The binder covers one face of a β-sheet on the target, along with loops at its edge. Arginines dominate this face, with small greasy patches and a few acidic residues between them. The target is a bacterial DUF4440 domain-containing protein, and the binder is an antibody Fv with a heavy and a light chain. Whether a replacement helps, hurts or leaves binding unchanged is judged by calculation, on calculated structures; nothing here is measured.

Target: MYGDQRTIEGVFQNFKTSYLYKDTIAYGRLLSPDFVFIYRNYDKGVDASWGRDQDMISTAGLFNASQALELVWNDIIVSSGDSSLMDISRGFNLTITFNPYDIIRLQGRVNVRIRRDSTDIWRIIRWRDESNY

Starting Fv, the first baseline: VH: DVQLQESGPSLVKPSQTLSLTCSVTGDSISNKEWSWIRKFPGNRLEYMGYVKYDDFYNYNPSLKSRISITRDTSKNQYYLDLNSVTTEDTATYYCANLSKGYWGQGTLVTVSA VL: DIVLTQSPATLSVTPGNSVSLSCRASQSVGNELHWYQQKSHESPRLLIKYTSTLASGIPSRFSGSGSGTDFTLSINSVETEDFGMYFCQQDLLFPFTFGGGTKLEIK

Predicted structure:
């Protein structure tokens, strides 16, 4: 169910599984203390961001408000980096069920930057939305 | 060895469209981020925008709807189109991949009646 | 837009002395601050990436430090080939931006 966070695919598996179980503790282990979430303000055409604390609050809110969550990772589009720092662009599909009459289906793309620490644990340091809606 | 080379007109009249080509050799453009950057008289640099995989793009809001950056992976080229130019668009234009530190030599484009 | 403010605008130095160039961001850019050198009639050359990582082929007399909003490029024992313009650049938040530059010139 949960994967090995010493591997890159383990990070993605644990992200998916944390959403499925709405497990904020497992989700929080994926994020570095310096984590930044970057999204586009489409009205202004600029990036905006929030840090780890705001991302944990927002994610916990989603977990509490939804009846069900399903995240599906598509194949990796592009990856680059080395043994300790990787940039990975990947598509995903997210289904959010708030109630039987309020179901949101999102197709998105993200560039994540992940870093391996001295104990070989990979954590996400940057999430950049590349969905280009 | 990766080389970027800008090509296009050096003189454009106001209200016309400035069109430039970046030819890339030594690397494929398919899965990388490719930028246009310009340097105005007085040494001010402006990041104009980029294009990358699946034609995902971002454009500087200062250029609004005047800018288009596109690519042709079969020619290993990417392009800048800047519409409705004015004399304030006079600058040296560079194509670049900033993450790798690749820059073209730059091409001076003068907008003048 | 994130404004990068470089100081001083011009720095005069005798070859052999050491210098520090400042770049201040209007809001945090984490470590995504890069330094470029541009000599007359040349394209910019990447010196330092991610605050402190020396780019390939760049002499070890160049170093970078800082975090968040305050960043420094240091040149230990300036050589005659080092004179020119130096720019900082951030690529955390679009639109990406450059600093106004510091001109390093012979004293």
């Amino acid at each position: 169910m949960y994967g090995d966070q010493r591997t890159i695919e383990g990070v993605f598996q644990n992200f998916k599984t944390s959403y499925l179980y709405k497990d904020t503790i497992a989700y929080g282990r994926l994020l570095s203390p310096d984590f930044v979430f970057i999204y586009r303000n489409y009205d202004k055409g600029v990036d905006a961001s929030w840090g780890r604390d705001q991302d944990m609050i927002s994610t916990a809110g989603l977990f509490n408000a939804s009846q069900a969550l399903e995240l599906v990772w598509n194949d990796i589009i592009v990856s680059s980096g080395d043994s300790s720092l990787m940039d990975i662009s990947r598509g995903f599909n997210l289904t959010i069920t708030f109630n039987p009459y309020d179901i949101i289906r999102l197709q998105g793309r993200v560039n994540v930057r992940i870093r391996r620490d001295s104990t070989d644990i990979w954590r996400i340091i940057r999430w950049r939305d590349e969905s280009n809606y | 060895d990766v080389q970027l080379q800008e090509s296009g007109p050096s003189l454009v009249k106001p209200s016309q469209t400035l069109s430039l080509t970046c030819s890339v050799t030594g690397d494929s453009i398919s899965n990388k981020e490719w930028s246009w950057i310009r340097k105005f008289p007085g040494n001010r640099l402006e990041y104009m925008g980029y294009v990358k995989y699946d034609d995902f793009y971002n454009y500087n809001p200062s250029l609004k709807s005047r800018i288009s950056i596109t690519r042709d992976t079969s020619k290993n080229q990417y392009y800048l189109d800047l519409n409705s130019v004015t004399t304030e668009d006079t600058a040296t234009y560079y194509c670049a991949n900033l993450s790798k530190g690749y820059w073209g030599q730059g091409t001076l484009v003068t907008v003048s009646a | 837009d994130i404004v990068l403010t470089q100081s001083p605008a011009t720095l005069s130095v005798t070859p052999g002395n050491s210098v520090s160039l400042s770049c201040r961001a209007s809001q945090s850019v984490g470590n995504e601050l890069h330094w470029y050198q541009q000599k007359s009639h040349e394209s910019p050359r990447l010196l330092i990436k991610y605050t402190s990582t020396l780019a390939s082929g760049i002499p070890s007399r160049f170093s970078g430090s800082g975090s968040g909003t305050d960043f420094t490029l240091s040149i230990n024992s300036v050589e005659t080939e080092d004179f020119g313009m130096y720019f900082c650049q951030q690529d955390l938040l679009f639109p990406f931006t450059f600093g106004g530059g510091t001109k390093l010139e012979i004293k």

Numbering runs sequentially along each chain. In the starting model, light Glu32 forms salt bridges with target Arg113 and Arg126, and light Tyr50 hydrogen-bonds to Arg113. Light Leu92, Leu93, Phe94 and Pro95 line a strip made of target Ile38, Val46 and Asp47. On the heavy side, Lys52 pairs with Glu130, Asp54 pairs with Arg109, and Tyr53 lies against Ile77 and Val78.

## Mutant 1: heavy 58, light 92 and 96

The replacements are heavy p.Asn58Ser in CDR-H2, and light p.Leu92Val and p.Phe96Ile in CDR-L3. Together they are predicted to weaken binding strongly, so the baseline stays. Before the change, heavy Asn58 hydrogen-bonds to target Arg40, light Leu92 covers Ile38 and holds Arg128 through its backbone, and light Phe96 only grazes Arg128. The model finds no reliable placement for the mutant, so no new contacts can be read and no single replacement can be blamed. All three side chains get smaller, which may leave the contact surface underfilled.

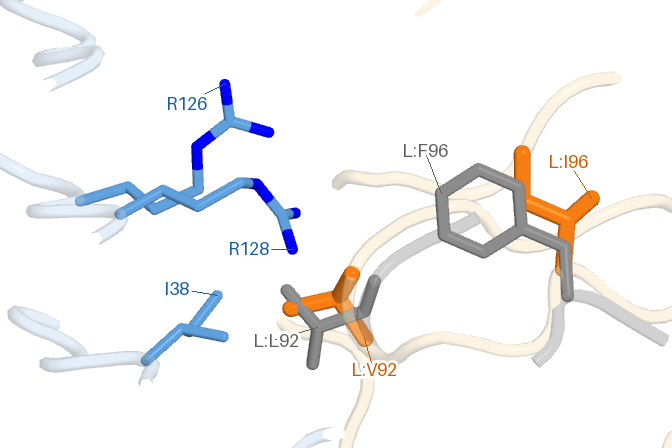
Close-up of light p.Leu92Val and p.Phe96Ile near target Ile38, Arg126 and Arg128, with the old side chains gray, the new ones orange and the target blue. Only one of the repeated predictions is pictured each time, with dashes for its possible hydrogen bonds; the text counts only contacts that most of the models share.

## Mutant 2: heavy 31 and 56, light 93

This mutant combines heavy p.Asn31His (CDR-H1), heavy p.Phe56Pro (CDR-H2) and light p.Leu93Ile (CDR-L3). It comes out behind in the prediction and is not carried forward. Heavy His31 still touches target Val78, as Asn31 does. Heavy Phe56 gives up its contact with Glu130, and Pro56 finds no lasting partner. Light Ile93 keeps Asp47 but lets go of Ile38. Nearby, heavy Tyr53 loses Val78, Ser89 and its hydrogen bond to Glu130, which outweighs a few small gains. Proline probably cannot replace the flat aromatic surface of Phe56, though the three effects are not separated.

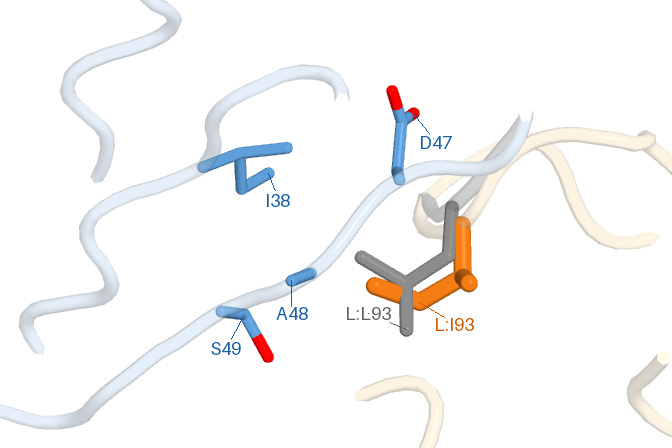
Close-up of light p.Leu93Ile with target Ile38, Asp47, Ala48 and Ser49.

## Mutant 3: light 93

Light p.Leu93Trp is the only replacement here, and predicted affinity decreases sharply; the baseline is kept. In the baseline, Leu93 sits in CDR-L3 against target Ile38 and Asp47. With Trp93 the model no longer settles on a binding arrangement. Since nothing else changes, the loss belongs to this position. Tryptophan is much larger than leucine, so the likely reason is that the space beside Ile38 and Asp47 is too small for it.

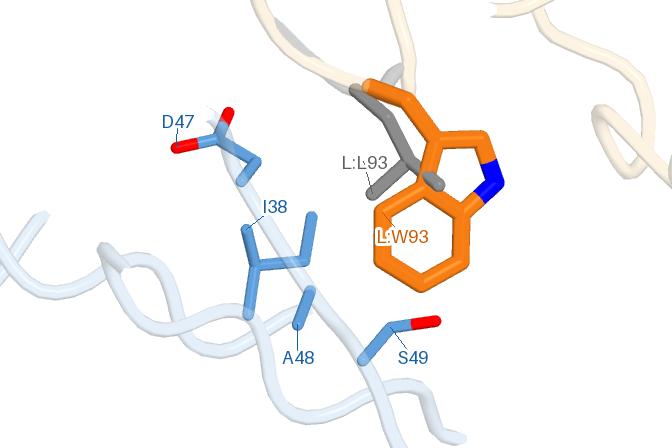
Light p.Leu93Trp laid onto the earlier design's pose, with target Ile38, Asp47, Ala48 and Ser49.

## Mutant 4: heavy 57, light 93

Heavy p.Tyr57Phe in CDR-H2 is paired with light p.Leu93Ile. The pair is predicted to be strongly deleterious, and neither replacement is kept. Heavy Tyr57 makes only a glancing contact with target Arg40, while light Leu93 rests on Ile38 and Asp47. No dependable arrangement emerges for the mutant, so its contacts cannot explain the drop. Phenylalanine differs from tyrosine only by the lost hydroxyl, and isoleucine matches leucine in size but not in shape. Either change, or both, could be responsible.

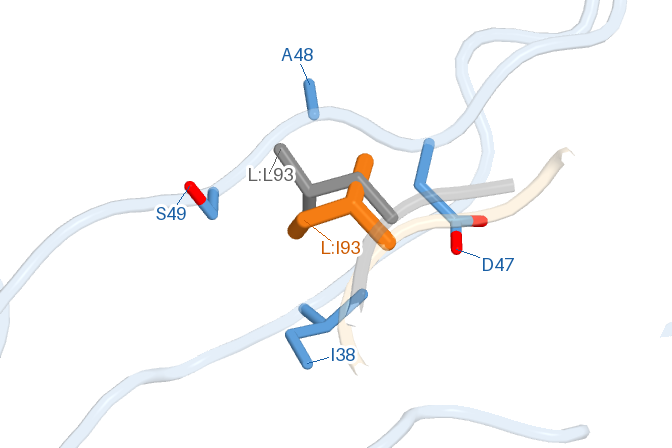
Close-up of light p.Leu93Ile from this mutant, with target Ile38, Asp47, Ala48 and Ser49.

## Mutant 5: heavy 99, light 30 and 31

The replacements are heavy p.Ser99Lys in CDR-H3, and light p.Gly30Val and p.Asn31Asp in CDR-L1. The mutant is predicted to bind more tightly, and all three become part of the new baseline. None of the original residues has a steady target contact. Now light Val30 touches target Asp34 and Arg126, and light Asp31 forms a salt bridge with Arg126. Heavy Lys99 lies near Arg113, a pairing of like charges that should not help by itself. The added negative charge opposite an arginine is a plausible source of the gain, but the three replacements are not tested apart.

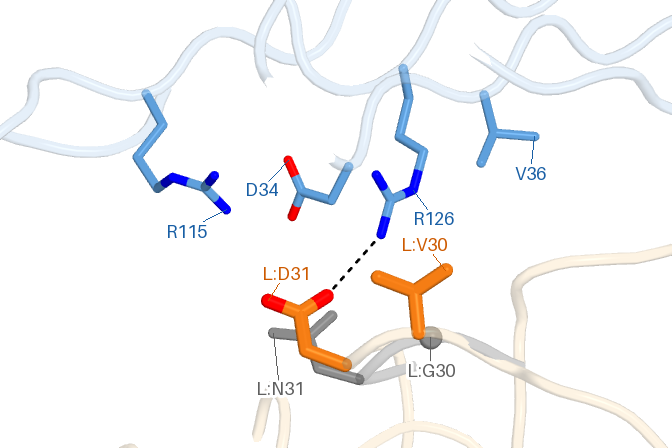
Close-up of light p.Gly30Val and p.Asn31Asp with target Asp34, Val36, Arg115 and Arg126.

## Mutant 6: heavy 56, light 50 and 92

Heavy p.Phe56Lys joins light p.Tyr50Phe (CDR-L2) and light p.Leu92Phe. Predicted affinity falls by a large margin, leaving the baseline as it is. Heavy Phe56 leaves target Asn132; Lys56 reaches Tyr133 but ends up near Arg109, positive beside positive. Light Phe50 still covers Leu85 and Arg113, yet without the hydroxyl it loses the hydrogen bond to Arg113. Light Phe92 gains Val36 and Ile38 and keeps its backbone bond to Arg128. The charge clash and the missing hydroxyl are both reasonable suspects, and the data do not choose between them.

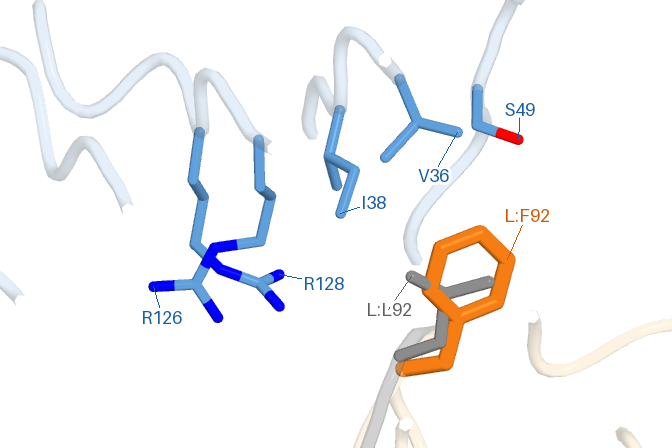
Close-up of light p.Leu92Phe with target Val36, Ile38, Ser49, Arg126 and Arg128.

## Mutant 7: heavy 57

Heavy p.Tyr57Asn, a lone replacement, is predicted to be deleterious, and the baseline does not change. Tyr57 holds target Arg40 through its backbone; Asn57 merely brushes it. Heavy Pro61 also loses Gly45, and light Tyr50 loses its hydrogen bond to Arg113. Against that, heavy Lys99 gains a salt bridge with Asp87 and light Asp31 one with Arg113. The tyrosine side chain makes little contact of its own, so its ring may matter mainly by supporting the loop. The contacts alone do not prove this.

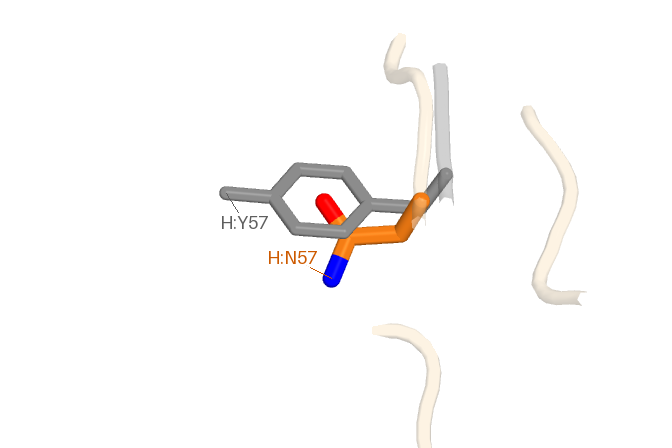
Close-up of heavy p.Tyr57Asn; no target residue lies close enough to be drawn.

## Mutant 8: heavy 56

With heavy p.Phe56Ser as its only replacement, this mutant is predicted to bind more weakly, and Phe56 stays. The phenylalanine rests on target Asn132, where Ser56 has almost no contact. Heavy Asn31 also loses Val78, Tyr53 loses Arg109 and Pro61 loses Gly45, while light Asp31 gains a salt bridge with Arg113. Serine is small and polar, so the simplest inference is that this spot needs a side chain with more surface.

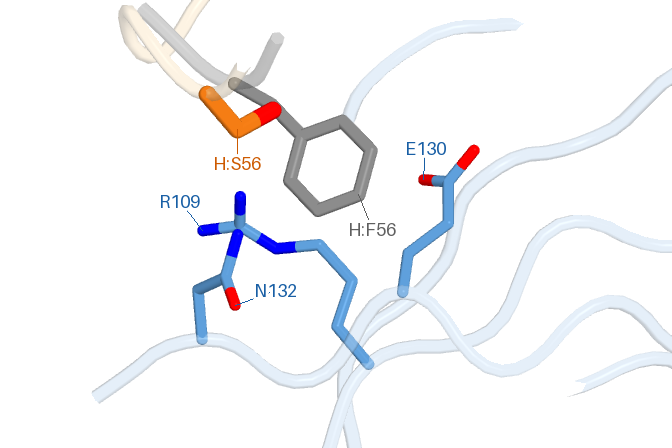
Close-up of heavy p.Phe56Ser with target Arg109, Glu130 and Asn132.

## Mutant 9: light 31 and 94

Light p.Asp31Asn and light p.Phe94Tyr are made together. The mutant comes out behind in the prediction, so Asp31 and Phe94 both remain. Light Tyr94 keeps every contact that Phe94 has with target Asp47, including the backbone hydrogen bonds. Light Asn31, by contrast, has no charge and loses the salt bridge with Arg126. The bridge between heavy Asp54 and Arg109 disappears as well. Lost charge pairing is the likelier explanation, although the added hydroxyl at position 94 is not ruled out.

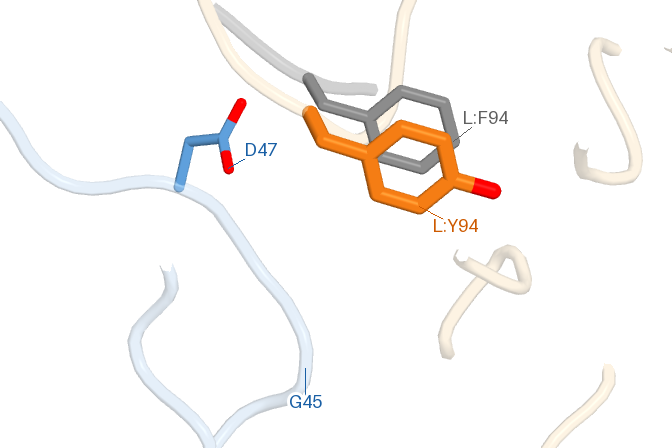
Close-up of light p.Phe94Tyr with target Gly45 and Asp47.

## Mutant 10: light 93

Light p.Leu93Phe is tested alone and is predicted to weaken binding severely; the baseline is retained. Leu93 touches target Ile38 and Asp47, and once Phe93 takes its place no trustworthy arrangement is found. As with tryptophan, a bulky ring probably asks for more room than this site offers.

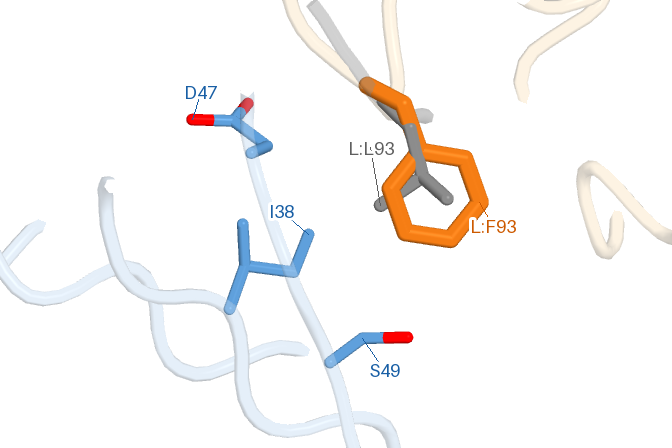
Close-up of light p.Leu93Phe with target Ile38, Asp47 and Ser49.

## Mutant 11: heavy 59, light 32

Heavy p.Tyr59Lys in CDR-H2 accompanies light p.Glu32Met in CDR-L1. Binding is predicted to be far weaker, and both replacements are dropped. Heavy Tyr59 only skims target Gly45, whereas light Glu32 bridges Arg113 and Arg126. The mutant yields no reliable arrangement to inspect. Methionine is uncharged and cannot pair with two arginines, which is a likely cause, but the new lysine may contribute too.

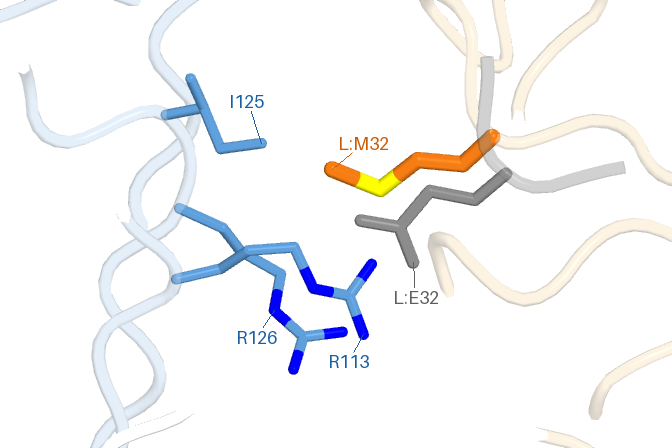
Close-up of light p.Glu32Met with target Arg113, Ile125 and Arg126.

## Mutant 12: light 95

Light p.Pro95Gly, on its own, is predicted to be strongly deleterious, and the baseline keeps its proline. Pro95 lies against target Val46; Gly95 has no side chain to put there and just grazes Asp47. The whole binder shifts on the target: heavy Pro61 leaves Gly45 and Val46, light Tyr50 loses its bond to Arg113, and heavy Lys52 and Tyr53 move onto Glu130. Proline probably supplies both greasy surface and stiffness to the loop.

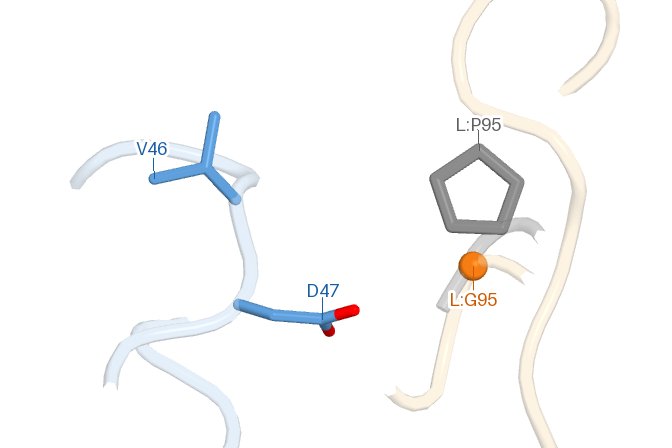
Close-up of light p.Pro95Gly with target Val46 and Asp47.

## Mutant 13: light 32

Here light p.Glu32Asp is the sole replacement. Predicted affinity increases, and Asp32 enters the baseline. Both residues form salt bridges with target Arg113 and Arg126; the shorter aspartate gives up only the side-on contact with Arg126. The negative charge is preserved, and the shorter side chain may simply suit the distance better. The listed contacts do not show where the gain comes from.

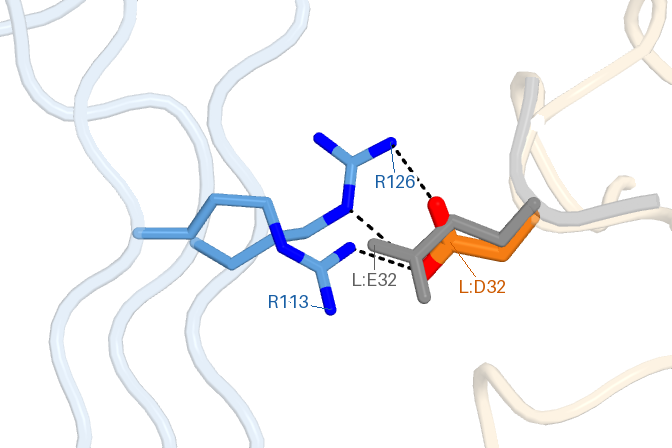
Close-up of light p.Glu32Asp with target Arg113 and Arg126.

## Mutant 14: heavy 52, light 32

Heavy p.Lys52Val in CDR-H2 is combined with light p.Asp32Gln. The prediction is a large loss of binding, so Lys52 and Asp32 stay in the baseline. Heavy Lys52 pairs with target Glu130, and light Asp32 with Arg113 and Arg126. Both replacements remove a charge that has an opposite partner, which fits the loss. The model finds no secure placement, however, and the two effects cannot be divided.

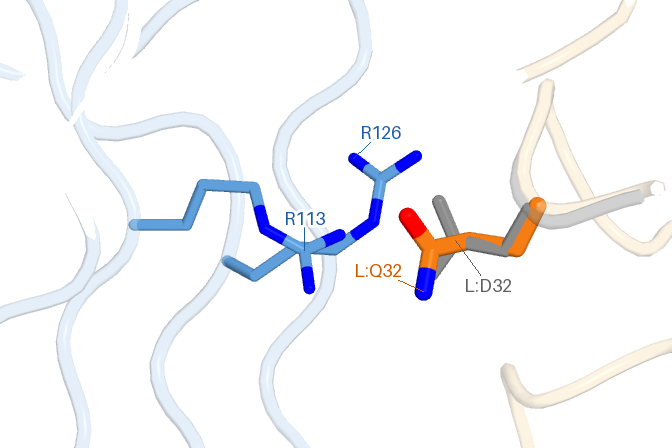
Light p.Asp32Gln laid onto the earlier design's pose, with target Arg113 and Arg126.

## Mutant 15: heavy 54 and 56

Heavy p.Asp54Pro and heavy p.Phe56Trp sit close together in CDR-H2. The mutant comes out ahead in the prediction, and both replacements join the baseline. Pro54 gives up the salt bridge between Asp54 and target Arg109. Trp56 extends the contact of Phe56 with Glu130 to Arg40, Asp129 and Ser131 as well. Heavy Lys52 also gains a hydrogen bond to Ser89. The broader aromatic surface of Trp56 plausibly makes up for the lost bridge, but what Pro54 contributes by itself is unknown.

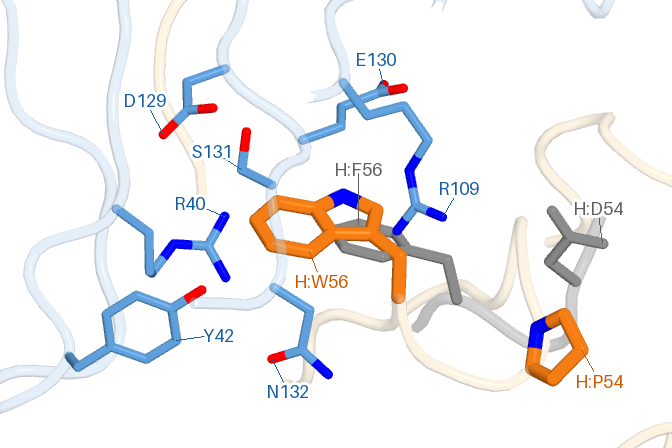
Close-up of heavy p.Asp54Pro and p.Phe56Trp with target Arg40, Tyr42, Arg109, Asp129, Glu130, Ser131 and Asn132.

## Mutant 16: heavy 57 and 59

The replacements are heavy p.Tyr57Arg and heavy p.Tyr59Phe, and together they are predicted to bind far more weakly; the baseline stands. Arg57 gains a backbone hydrogen bond to target Arg40, and Phe59 skims Gly45 just as Tyr59 does. The visible losses lie elsewhere: heavy Asn31 leaves Ile77, and Tyr53 loses its side-chain bond to Glu130. An extra positive charge near Arg40 may be unwelcome, but the contacts do not fully explain so large a drop.

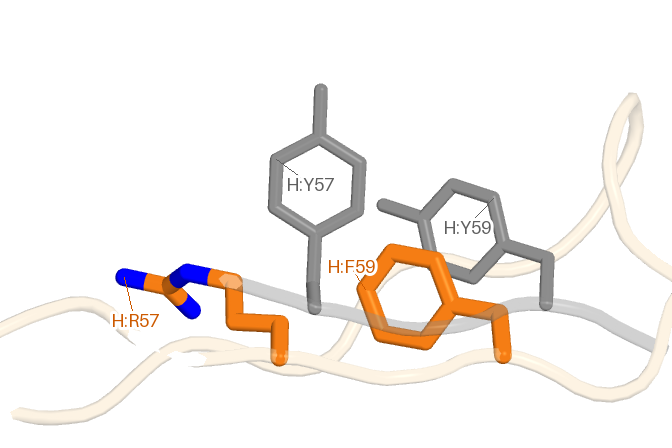
Close-up of heavy p.Tyr57Arg and p.Tyr59Phe; no target residue lies close enough to be drawn.

## The final design

The best design is the baseline left by mutant 15. It carries heavy p.Asp54Pro, p.Phe56Trp and p.Ser99Lys, and light p.Gly30Val, p.Asn31Asp and p.Glu32Asp. It is predicted to bind far more tightly than the starting Fv.

Final Fv: VH: DVQLQESGPSLVKPSQTLSLTCSVTGDSISNKEWSWIRKFPGNRLEYMGYVKYPDWYNYNPSLKSRISITRDTSKNQYYLDLNSVTTEDTATYYCANLKKGYWGQGTLVTVSA VL: DIVLTQSPATLSVTPGNSVSLSCRASQSVVDDLHWYQQKSHESPRLLIKYTSTLASGIPSRFSGSGSGTDFTLSINSVETEDFGMYFCQQDLLFPFTFGGGTKLEIK

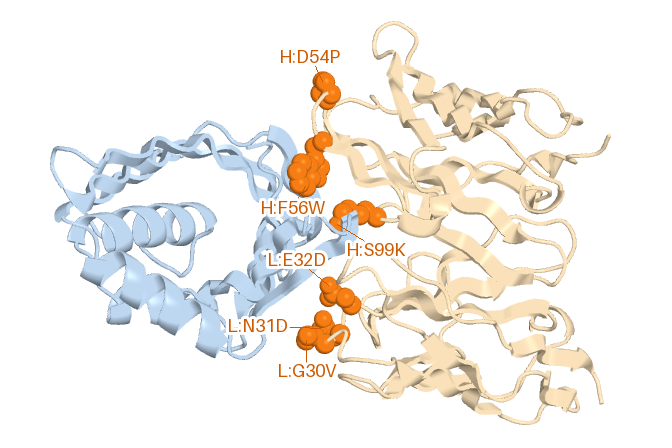
The whole final complex, with the target pale blue, the binder pale orange and the side chains that differ from the start shown as orange spheres.

## What this target wants from a binder

The predictions favor negative charge from CDR-L1 facing target Arg113 and Arg126. At light 32, aspartate beats glutamate in a direct test, while both uncharged choices fall in mixed mutants. Aspartate at light 31 fits the same pattern, though never tested alone.

In CDR-L3, light 93 favors leucine: both large aromatics fail alone, and isoleucine appears only in losing combinations. Light 95 favors proline over glycine. Leucine at light 92 is the safe choice, since valine and phenylalanine both lose, but always in company.

In CDR-H2, heavy 56 favors a broad aromatic side chain. Serine loses alone, proline and lysine lose in combinations, and tryptophan wins beside Pro54. Tyrosine is favored at heavy 57, where asparagine loses alone. Keeping tyrosine at heavy 59 and light 50, and lysine at heavy 52 opposite Glu130, is prudent but less firmly supported.

The main things to avoid are bulk at light 93, lost negative charge opposite the arginines, and small side chains at heavy 56. Extra positive charge near the arginines is a risk, though Lys99 in the final design shows that it can be tolerated in the prediction.